The antibody Fv in this study covered a largely helical face of a stress responsive A/B barrel domain from Actinomycetes. That surface was rich in alanine, with polar and charged side chains scattered among the small nonpolar ones and loops at its margins. All the structures and binding effects described here were computed, and none was measured.

Target sequence: MITHVVLFRFRPDARRHLESARAALASLDGQVPELRSISVGVNVLASDRAYDLGLVAQFDDLDALAAYRAHPAHRAVAATVDDHCTSTISVDYES

Starting binder: VH: QVQLVQSGAEVKKPGASVKVSCKASGYTFTNYYIHWVRQAPGQGLEWMGWIMPHPGITNYAQKFQGRVTMTRDTSISTAYMELSRLRSDDTAVYYCARVEFEDSSYNNRYLAYWGQGTLVTVSS VL: DIQMTQSPSSLSASVGDRVTITCRASQSVSSKLNWYQQKPGKAPKLLIYAASSLQSGVPSRFSGSGSGTDFTLTISSLQPEDFATYYCQQLGSDLSTFGQGTKVEIK

Here is the predicted structure of the unmutated complex.
Amino acid sequence: MITHVVLFRFRPDARRHLESARAALASLDGQVPELRSISVGVNVLASDRAYDLGLVAQFDDLDALAAYRAHPAHRAVAATVDDHCTSTISVDYES
Amino acid sequence: QVQLVQSGAEVKKPGASVKVSCKASGYTFTNYYIHWVRQAPGQGLEWMGWIMPHPGITNYAQKFQGRVTMTRDTSISTAYMELSRLRSDDTAVYYCARVEFEDSSYNNRYLAYWGQGTLVTVSS
Amino acid sequence: DIQMTQSPSSLSASVGDRVTITCRASQSVSSKLNWYQQKPGKAPKLLIYAASSLQSGVPSRFSGSGSGTDFTLTISSLQPEDFATYYCQQLGSDLSTFGQGTKVEIK
């Protein structure tokens, strides 16, 4: 099992898109066969190190994660969300 | 092969609404955004917005916010664009187009597949 | 909003001429710039994507260059079938803008 964690920091002028971005990422559930589960949330605690949007997703293995990243639906959503961001960070770990 | 086939020409009075359809075939409809672009006679191309067919999320150009509604019916692979409170300067050919991506980095996107266009004429 | 300004608005040229069309963005679009050709009564046809990548089936006399704010479409040797209007487009996630078009007429 691979857990995929991504945090997104938005440009100030793009923060109006936070809820739409959350919904778009969440919509990948059930649309991408290799995606076991996904949880997406908007940050609720302000701090200097806080990001604006986070996701946690699970895959059977690294091949499933790779297939998810290549899936057309994911590519469309990722492109949309990436355009709003100043920073995107991730970690992938065995679980 | 990918095809986008649009509904036929329409003639409308000012103040009415029009709903243009765009039927997709040759691919998984829910995997790709549909963009709408219009062109008034003798004028350039004007982007109107896009719809993500699943789950139906839309994004409209500011000029059309409040007058345009983009919808779809996934059971028949069809996108719709409805424009309300029509004016004579809404006379145009309306196109649907499917976005395409070049690589896995998500950076490059373009409109490679276009419908044939739908002429909407608004006249008193 | 990002504005796209094309130059010239129209031009006349002879078969065999080198034709250059420019597109300027009001702010950087990186390489997210496409070029389209449109003939009367037809839908636009993609020529160039990602500023410089030639779409499959497009003749090699077409090329694109530039990044950031300044972009160029070049036709190295104009052919009679290149009589058309050309549009640049920036295509982002929350906004897309076309240039106003450049009409190319054959002398």

Residues are numbered sequentially along each chain, without an antibody numbering scheme. In the starting model, heavy-chain CDR-H2 lay against the target helix bearing Ala23, Ala24 and Ser27, while CDR-H1 and CDR-H3 followed the helical stretch from target Pro72 onward. The light chain reached target His17, Thr80 and Asp83. Each variant was made from the running best, initially this starting design, and compared with it.

## Variant 1: position 102

The swap was heavy-chain E102G, in CDR-H3, where the glutamate only grazed target Arg75. With E102G, the binder may well have bound the target more avidly, according to the prediction, and the variant became the running best.

Gly102 hydrogen-bonded to target Arg75 through its backbone. Heavy-chain Phe101 gave up its own backbone bond to that arginine and its contact with target Ala79, and heavy-chain Tyr106 left target His74. Glutamate near arginine looks attractive, but this pair had formed no salt bridge. Glycine's flexibility probably let the loop settle more comfortably.

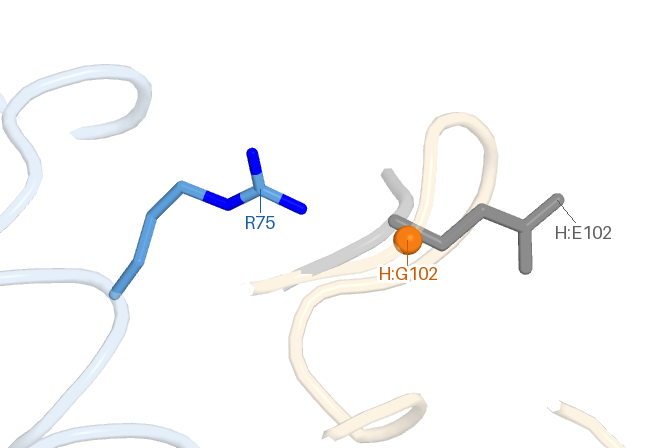
Heavy-chain E102G near target Arg75, with the old side chain in gray, the new one in orange and target residues in blue. Dashes in these pictures mark polar contacts in a single prediction; a bond that most other predictions lack is treated as absent in the text.

## Variant 2: position 52

Heavy-chain M52Y replaced a CDR-H2 methionine that rested against target Ala24. Against the running best, M52Y was predicted to lose heavily on binding, and it was dropped.

The variant could not be placed reliably on the target, so its contacts were unknown. Methionine is slender and can bend to fit against a helix, whereas a rigid tyrosine ring may have been too bulky here.

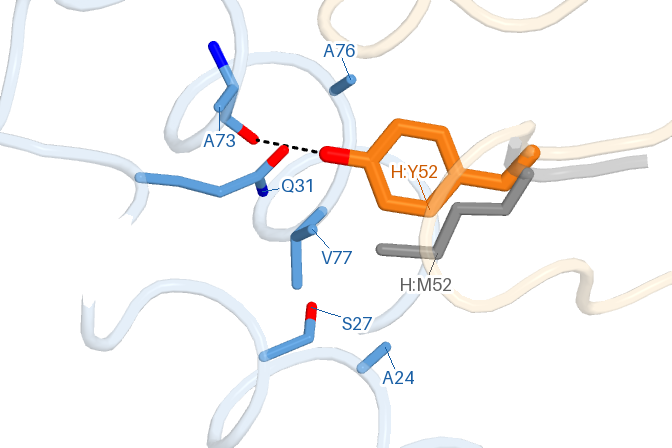
Heavy-chain M52Y with target Ala24, Ser27, Gln31, Ala73, Ala76 and Val77.

## Variant 3: position 33

Heavy-chain Y33L changed a CDR-H1 tyrosine that lay against target Ala76 and Thr80 and hydrogen-bonded to the latter. Carrying Y33L, the binder was predicted to bind far better than the running best, and it took over that role.

Leucine touched the same residues without the hydrogen bond, and heavy-chain Met52 now reached target Thr80 too. The backbone bond to target Arg75 passed from heavy-chain Gly102 to Asp103. Hydrogen bonds from heavy-chain Asn107 to target Asp82 and from light-chain Ser93 to the backbone of target Thr80 disappeared. A snug nonpolar fit around the threonine's methyl group was apparently worth more than the lost polar contacts.

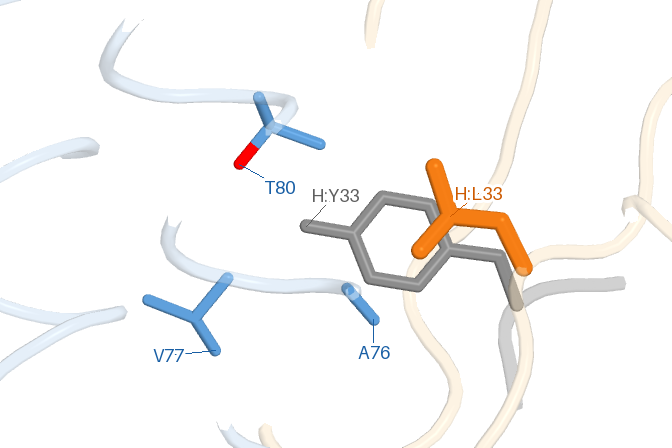
Heavy-chain Y33L with target Ala76, Val77 and Thr80.

## Variant 4: positions 31, 106 and 107

This variant combined heavy-chain N31Y+Y106I+N107R. In CDR-H1, Asn31 touched target Pro72. In CDR-H3, Tyr106 covered target Arg75, Ala78, Ala79 and Asp82, and Asn107 barely reached Asp82. When introduced into this binder, the swaps improved predicted binding, and all were carried forward.

Tyr31 spread across target His71, Pro72 and Ala73, Ile106 kept its predecessor's partners, and Arg107 formed a salt bridge with target Asp82. Heavy-chain Phe101 regained target Ala79, and heavy-chain Thr30 bonded to target Gln31 through its side chain instead of its backbone. A ring against proline and a positive charge beside aspartate were both plausible benefits, but no swap could be credited individually.

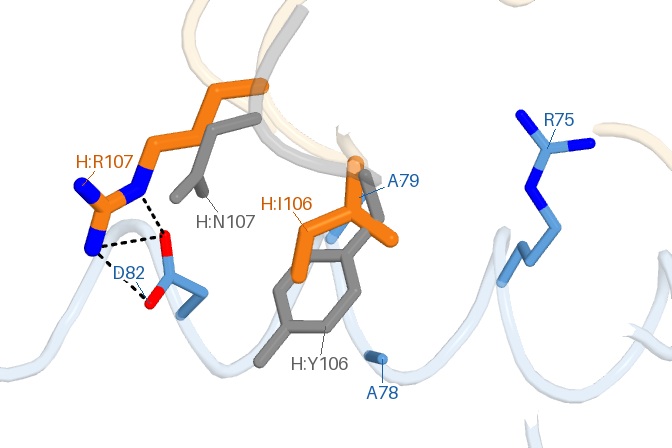
Heavy-chain Y106I+N107R with target Arg75, Ala78, Ala79 and Asp82.

## Variant 5: positions 32, 33 and 107

Heavy-chain Y32A+L33I+R107Q altered the tyrosine resting on target Pro72, the leucine on target Thr80 and the arginine paired with target Asp82. Taken together, these swaps appeared to disfavor binding in the model, and the running best stood.

Ala32 made no lasting contact, Ile33 touched target Ala76 instead of Thr80, and Gln107 offered target Asp82 a neutral hydrogen bond in place of the salt bridge. Any of these changes could have contributed.

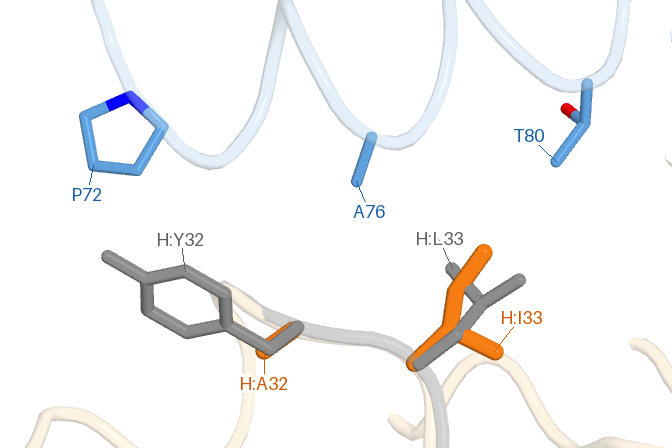
Heavy-chain Y32A+L33I with target Pro72, Ala76 and Thr80.

## Variant 6: position 57

Heavy-chain I57L exchanged a CDR-H2 isoleucine, seated on target Ser20, Ala23 and Ala24, for its isomer. With I57L, the binder was expected to bind much as before, and isoleucine was retained.

Leucine covered the same patch, and heavy-chain Ser104 picked up a backbone hydrogen bond to target Arg75 without evident benefit. These small target residues seemed indifferent to where the binder's side chain branched.

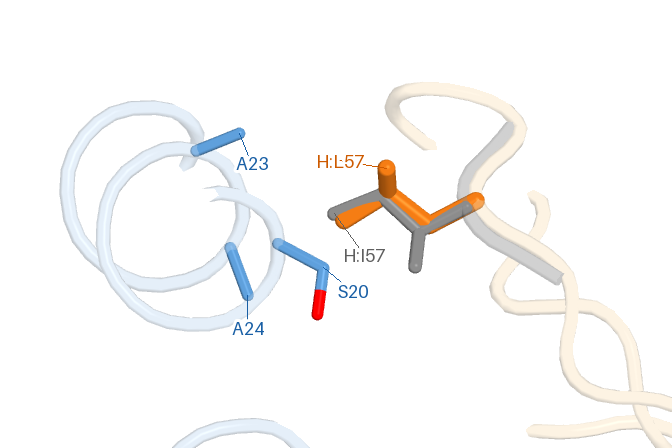
Heavy-chain I57L with target Ser20, Ala23 and Ala24.

## Variant 7: positions 32, 33 and 92

Heavy-chain Y32T+L33Y was combined with light-chain G92F. Heavy-chain Tyr32 and Leu33 contacted target Pro72 and Thr80, respectively, while the CDR-L3 glycine only brushed target Asp83. Against the running best, this combination lost by a wide margin in predicted binding and was set aside.

Thr32 merely skimmed target Ala76, and light-chain Phe92 engaged Asp83 no more than glycine had. Tyr33 touched target Thr80 and hydrogen-bonded to it and to the backbone of Ala76, while heavy-chain Gly102 recovered its bond to target Arg75. However, heavy-chain Met52, Phe101 and Ile106 came away from target Thr80, Arg75 and Asp82, respectively. This echoed variant 3, suggesting that tyrosine at 33 disturbed its neighbors' packing, although the other swaps may have shared the cost.

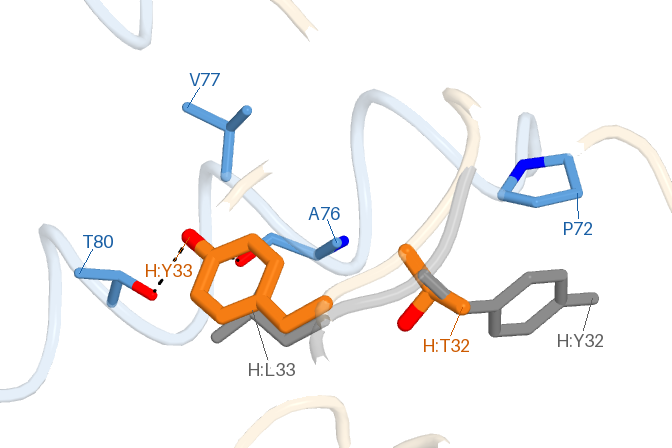
Heavy-chain Y32T+L33Y with target Pro72, Ala76, Val77 and Thr80.

## Variant 8: position 31

Heavy-chain Y31F removed the hydroxyl from the ring lying over target His71, Pro72 and Ala73. Carrying Y31F, the binder was computed to bind about as well as the running best, which stayed in place.

Phenylalanine kept the same contacts, suggesting that the ring did the work at this position and the hydroxyl added little.

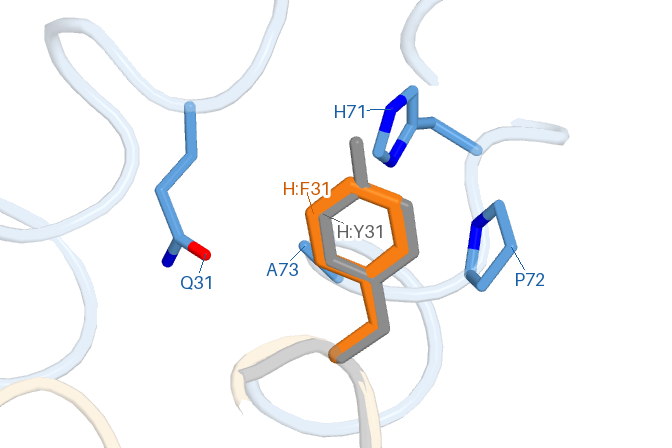
Heavy-chain Y31F with target Gln31, His71, Pro72 and Ala73.

## Variant 9: position 32

Heavy-chain Y32F made the same change in the next tyrosine, which leaned on target Pro72. When introduced into this binder, Y32F had no clear effect on predicted binding, and it was not adopted.

Phe32 only just reached the proline. Neither the hydroxyl nor close contact with target Pro72 therefore seemed essential at this position.

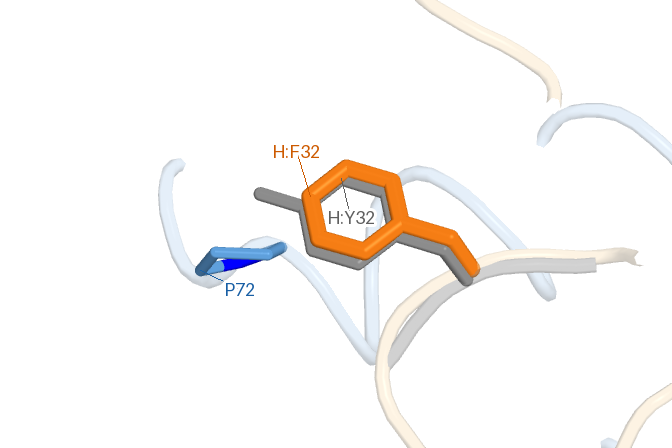
Heavy-chain Y32F beside target Pro72.

## Variant 10: position 55

Heavy-chain P55M replaced the CDR-H2 proline that sat against target Ser27. Taken on its own, P55M appeared to weaken modelled binding, so proline stayed.

Methionine touched target Ala23 as well as Ser27, but its neighbors paid a price. Heavy-chain His54 left target Ser27, heavy-chain Ile57 left target Ala23, and heavy-chain Thr30 lost its hydrogen bond to target Gln31. Proline's compact, rigid ring probably held the loop in a shape that served those residues.

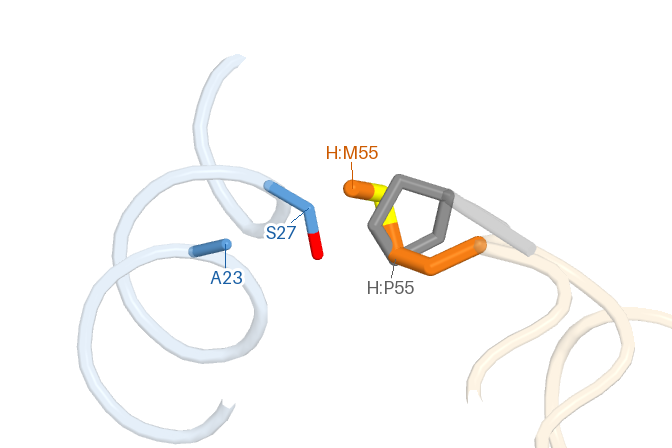
Heavy-chain P55M with target Ala23 and Ser27.

## Variant 11: positions 59, 104 and 94

Heavy-chain N59A+S104F was joined by light-chain D94K. Heavy-chain Asn59 and Ser104 made only glancing contact with target His17 and Arg75, respectively. Light-chain Asp94, in CDR-L3, formed a salt bridge with target Arg16 and a hydrogen bond with His17. With these swaps, the binder was predicted to bind far less avidly, and none was kept.

Ala59 had no consistent partner, and Phe104 still scarcely touched target Arg75. Lys94 kept a hydrogen bond to target His17 and reached His84, but the salt bridge was gone. Placing a positive charge near target Arg16 was the likeliest problem, though that swap was not tested alone.

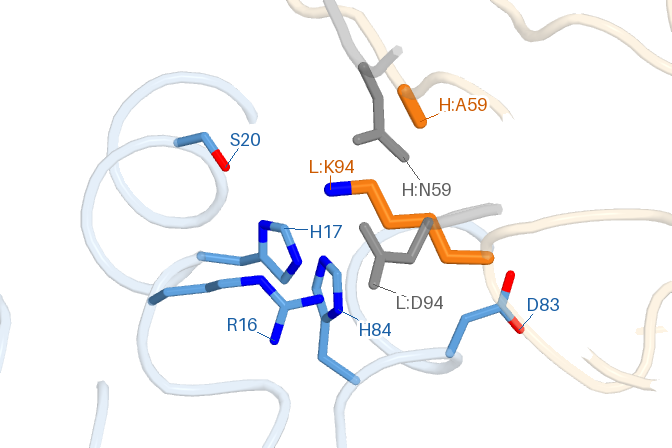
Light-chain D94K and heavy-chain N59A with target Arg16, His17, Ser20, Asp83 and His84.

## Variant 12: position 103

Heavy-chain D103M changed the CDR-H3 aspartate whose backbone hydrogen-bonded to target Arg75. Against the running best, D103M fell far behind in computed binding and was discarded.

Met103 held no stable contact with the target. Heavy-chain Leu33 and Met52 both lost target Thr80, and heavy-chain Ile106 lost target Asp82. Methionine has the same backbone atoms, so the effect was presumably indirect: the aspartate side chain may have shaped the loop or suited the nearby arginine's charge.

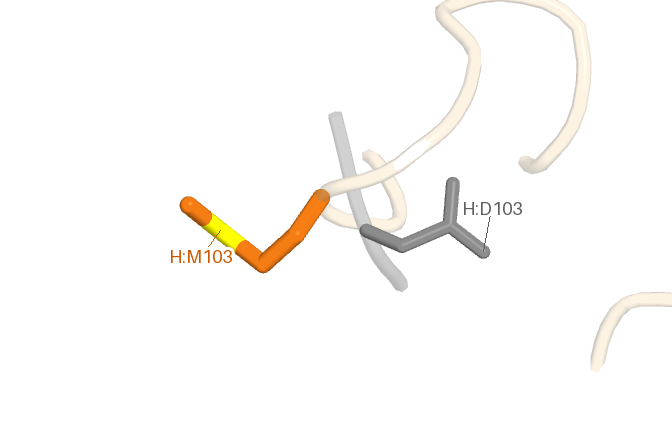
Close-up of heavy-chain D103M, with no target residue near enough to be drawn.

## Variant 13: position 33

Heavy-chain L33S put a small polar residue in place of the leucine on target Thr80. Carrying L33S, the binder was expected to bind far worse than the running best, and leucine remained.

No trustworthy arrangement of the complex emerged. Since tyrosine had also fared much worse than leucine, the position seemed to need a medium-sized nonpolar group, with serine perhaps leaving a gap.

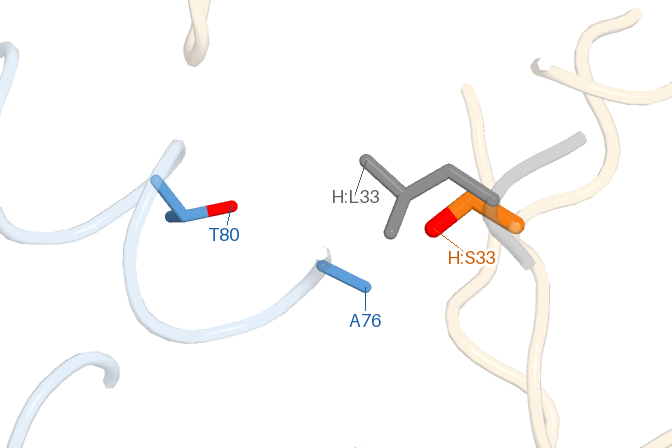
Heavy-chain L33S with target Ala76 and Thr80.

## Variant 14: positions 55, 109 and 93

Heavy-chain P55S+R109K came with light-chain S93N. Heavy-chain Pro55 contacted target Ser27, and heavy-chain Arg109, in CDR-H3, lay on target Ala79 while pairing with Asp83. Light-chain Ser93 only brushed that aspartate. When introduced into this binder, the swaps severely impaired predicted binding, leaving the running best unchanged.

Ser55 hardly touched target Ser27, Lys109 kept the salt bridge but lost target Ala79, and Asn93 grazed target Arg11 and Asp83. Heavy-chain Arg107 moved against target Asp82, but heavy-chain Thr30 lost its bond to target Gln31 and heavy-chain Tyr32 left target Pro72. The same Thr30 bond had vanished with P55M, which hinted at the missing proline without clearing the other swaps.

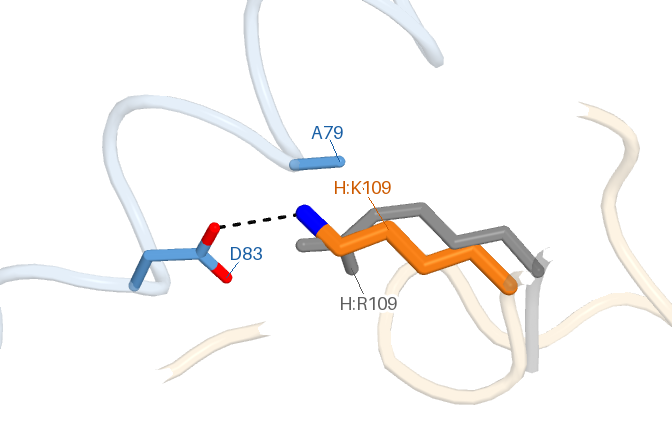
Heavy-chain R109K with target Ala79 and Asp83.

## Variant 15: position 32

Heavy-chain Y32D substituted a short, negatively charged side chain for the ring on target Pro72. Taken on its own, Y32D appeared to disfavor binding strongly in the prediction, and it was not carried forward.

Asp32 barely reached target Arg75 and formed no salt bridge, while heavy-chain Asp103 lost its backbone bond to that arginine. Because phenylalanine had been tolerated with little target contact, the ring may have served mainly to brace the surrounding loops. The added charge could also have unsettled them.

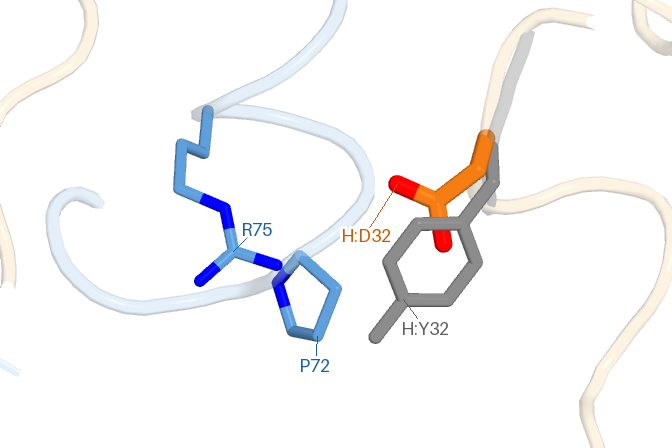
Heavy-chain Y32D with target Pro72 and Arg75.

## The overall best design

Variant 4 was the best overall, carrying heavy-chain N31Y+Y33L+E102G+Y106I+N107R with the light chain unchanged. It was predicted to bind far better than the starting design, and its interface was modelled with confidence.

Final binder: VH: QVQLVQSGAEVKKPGASVKVSCKASGYTFTYYLIHWVRQAPGQGLEWMGWIMPHPGITNYAQKFQGRVTMTRDTSISTAYMELSRLRSDDTAVYYCARVEFGDSSIRNRYLAYWGQGTLVTVSS VL: DIQMTQSPSSLSASVGDRVTITCRASQSVSSKLNWYQQKPGKAPKLLIYAASSLQSGVPSRFSGSGSGTDFTLTISSLQPEDFATYYCQQLGSDLSTFGQGTKVEIK

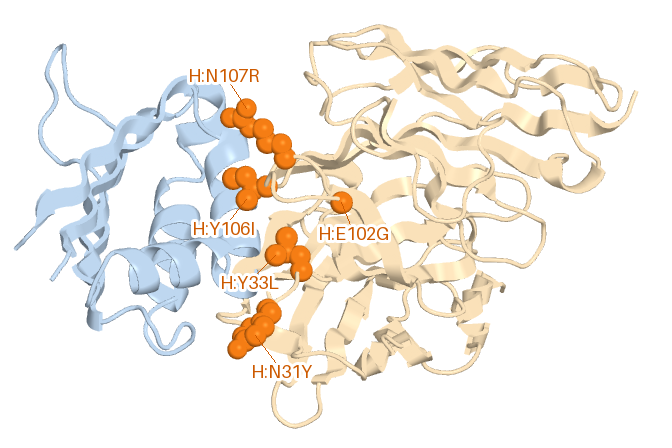
The whole final complex, with the target in pale blue, the binder in pale orange and side chains that differ from the start as orange spheres.

The predictions favored fitted nonpolar side chains over the target's helices. The clearest case was heavy-chain Leu33, which joined heavy-chain Trp50 and Met52 around target Thr80. Elsewhere on the heavy chain, they favored a tyrosine or phenylalanine ring at 31 and 32 near target Pro72, proline at 55 against target Ser27, and isoleucine or leucine at 57 over target Ala23 and Ala24. In CDR-H3 they favored Gly102 and Asp103 beside target Arg75, with Phe101 and Ile106 covering the nearby alanines.

The best model also matched the target's charges, with heavy-chain Arg107 and Arg109 facing target Asp82 and Asp83, and light-chain Asp94 facing target Arg16. These pairings were only ever changed alongside other swaps, so their individual value remained uncertain.

The predictions argued against tyrosine or serine at heavy-chain 33, tyrosine at 52, aspartate at 32, methionine at 55 or 103 and, more tentatively, a positive charge at light-chain 94. Above all, they favored preserving close packing, even when an alternative offered extra hydrogen bonds.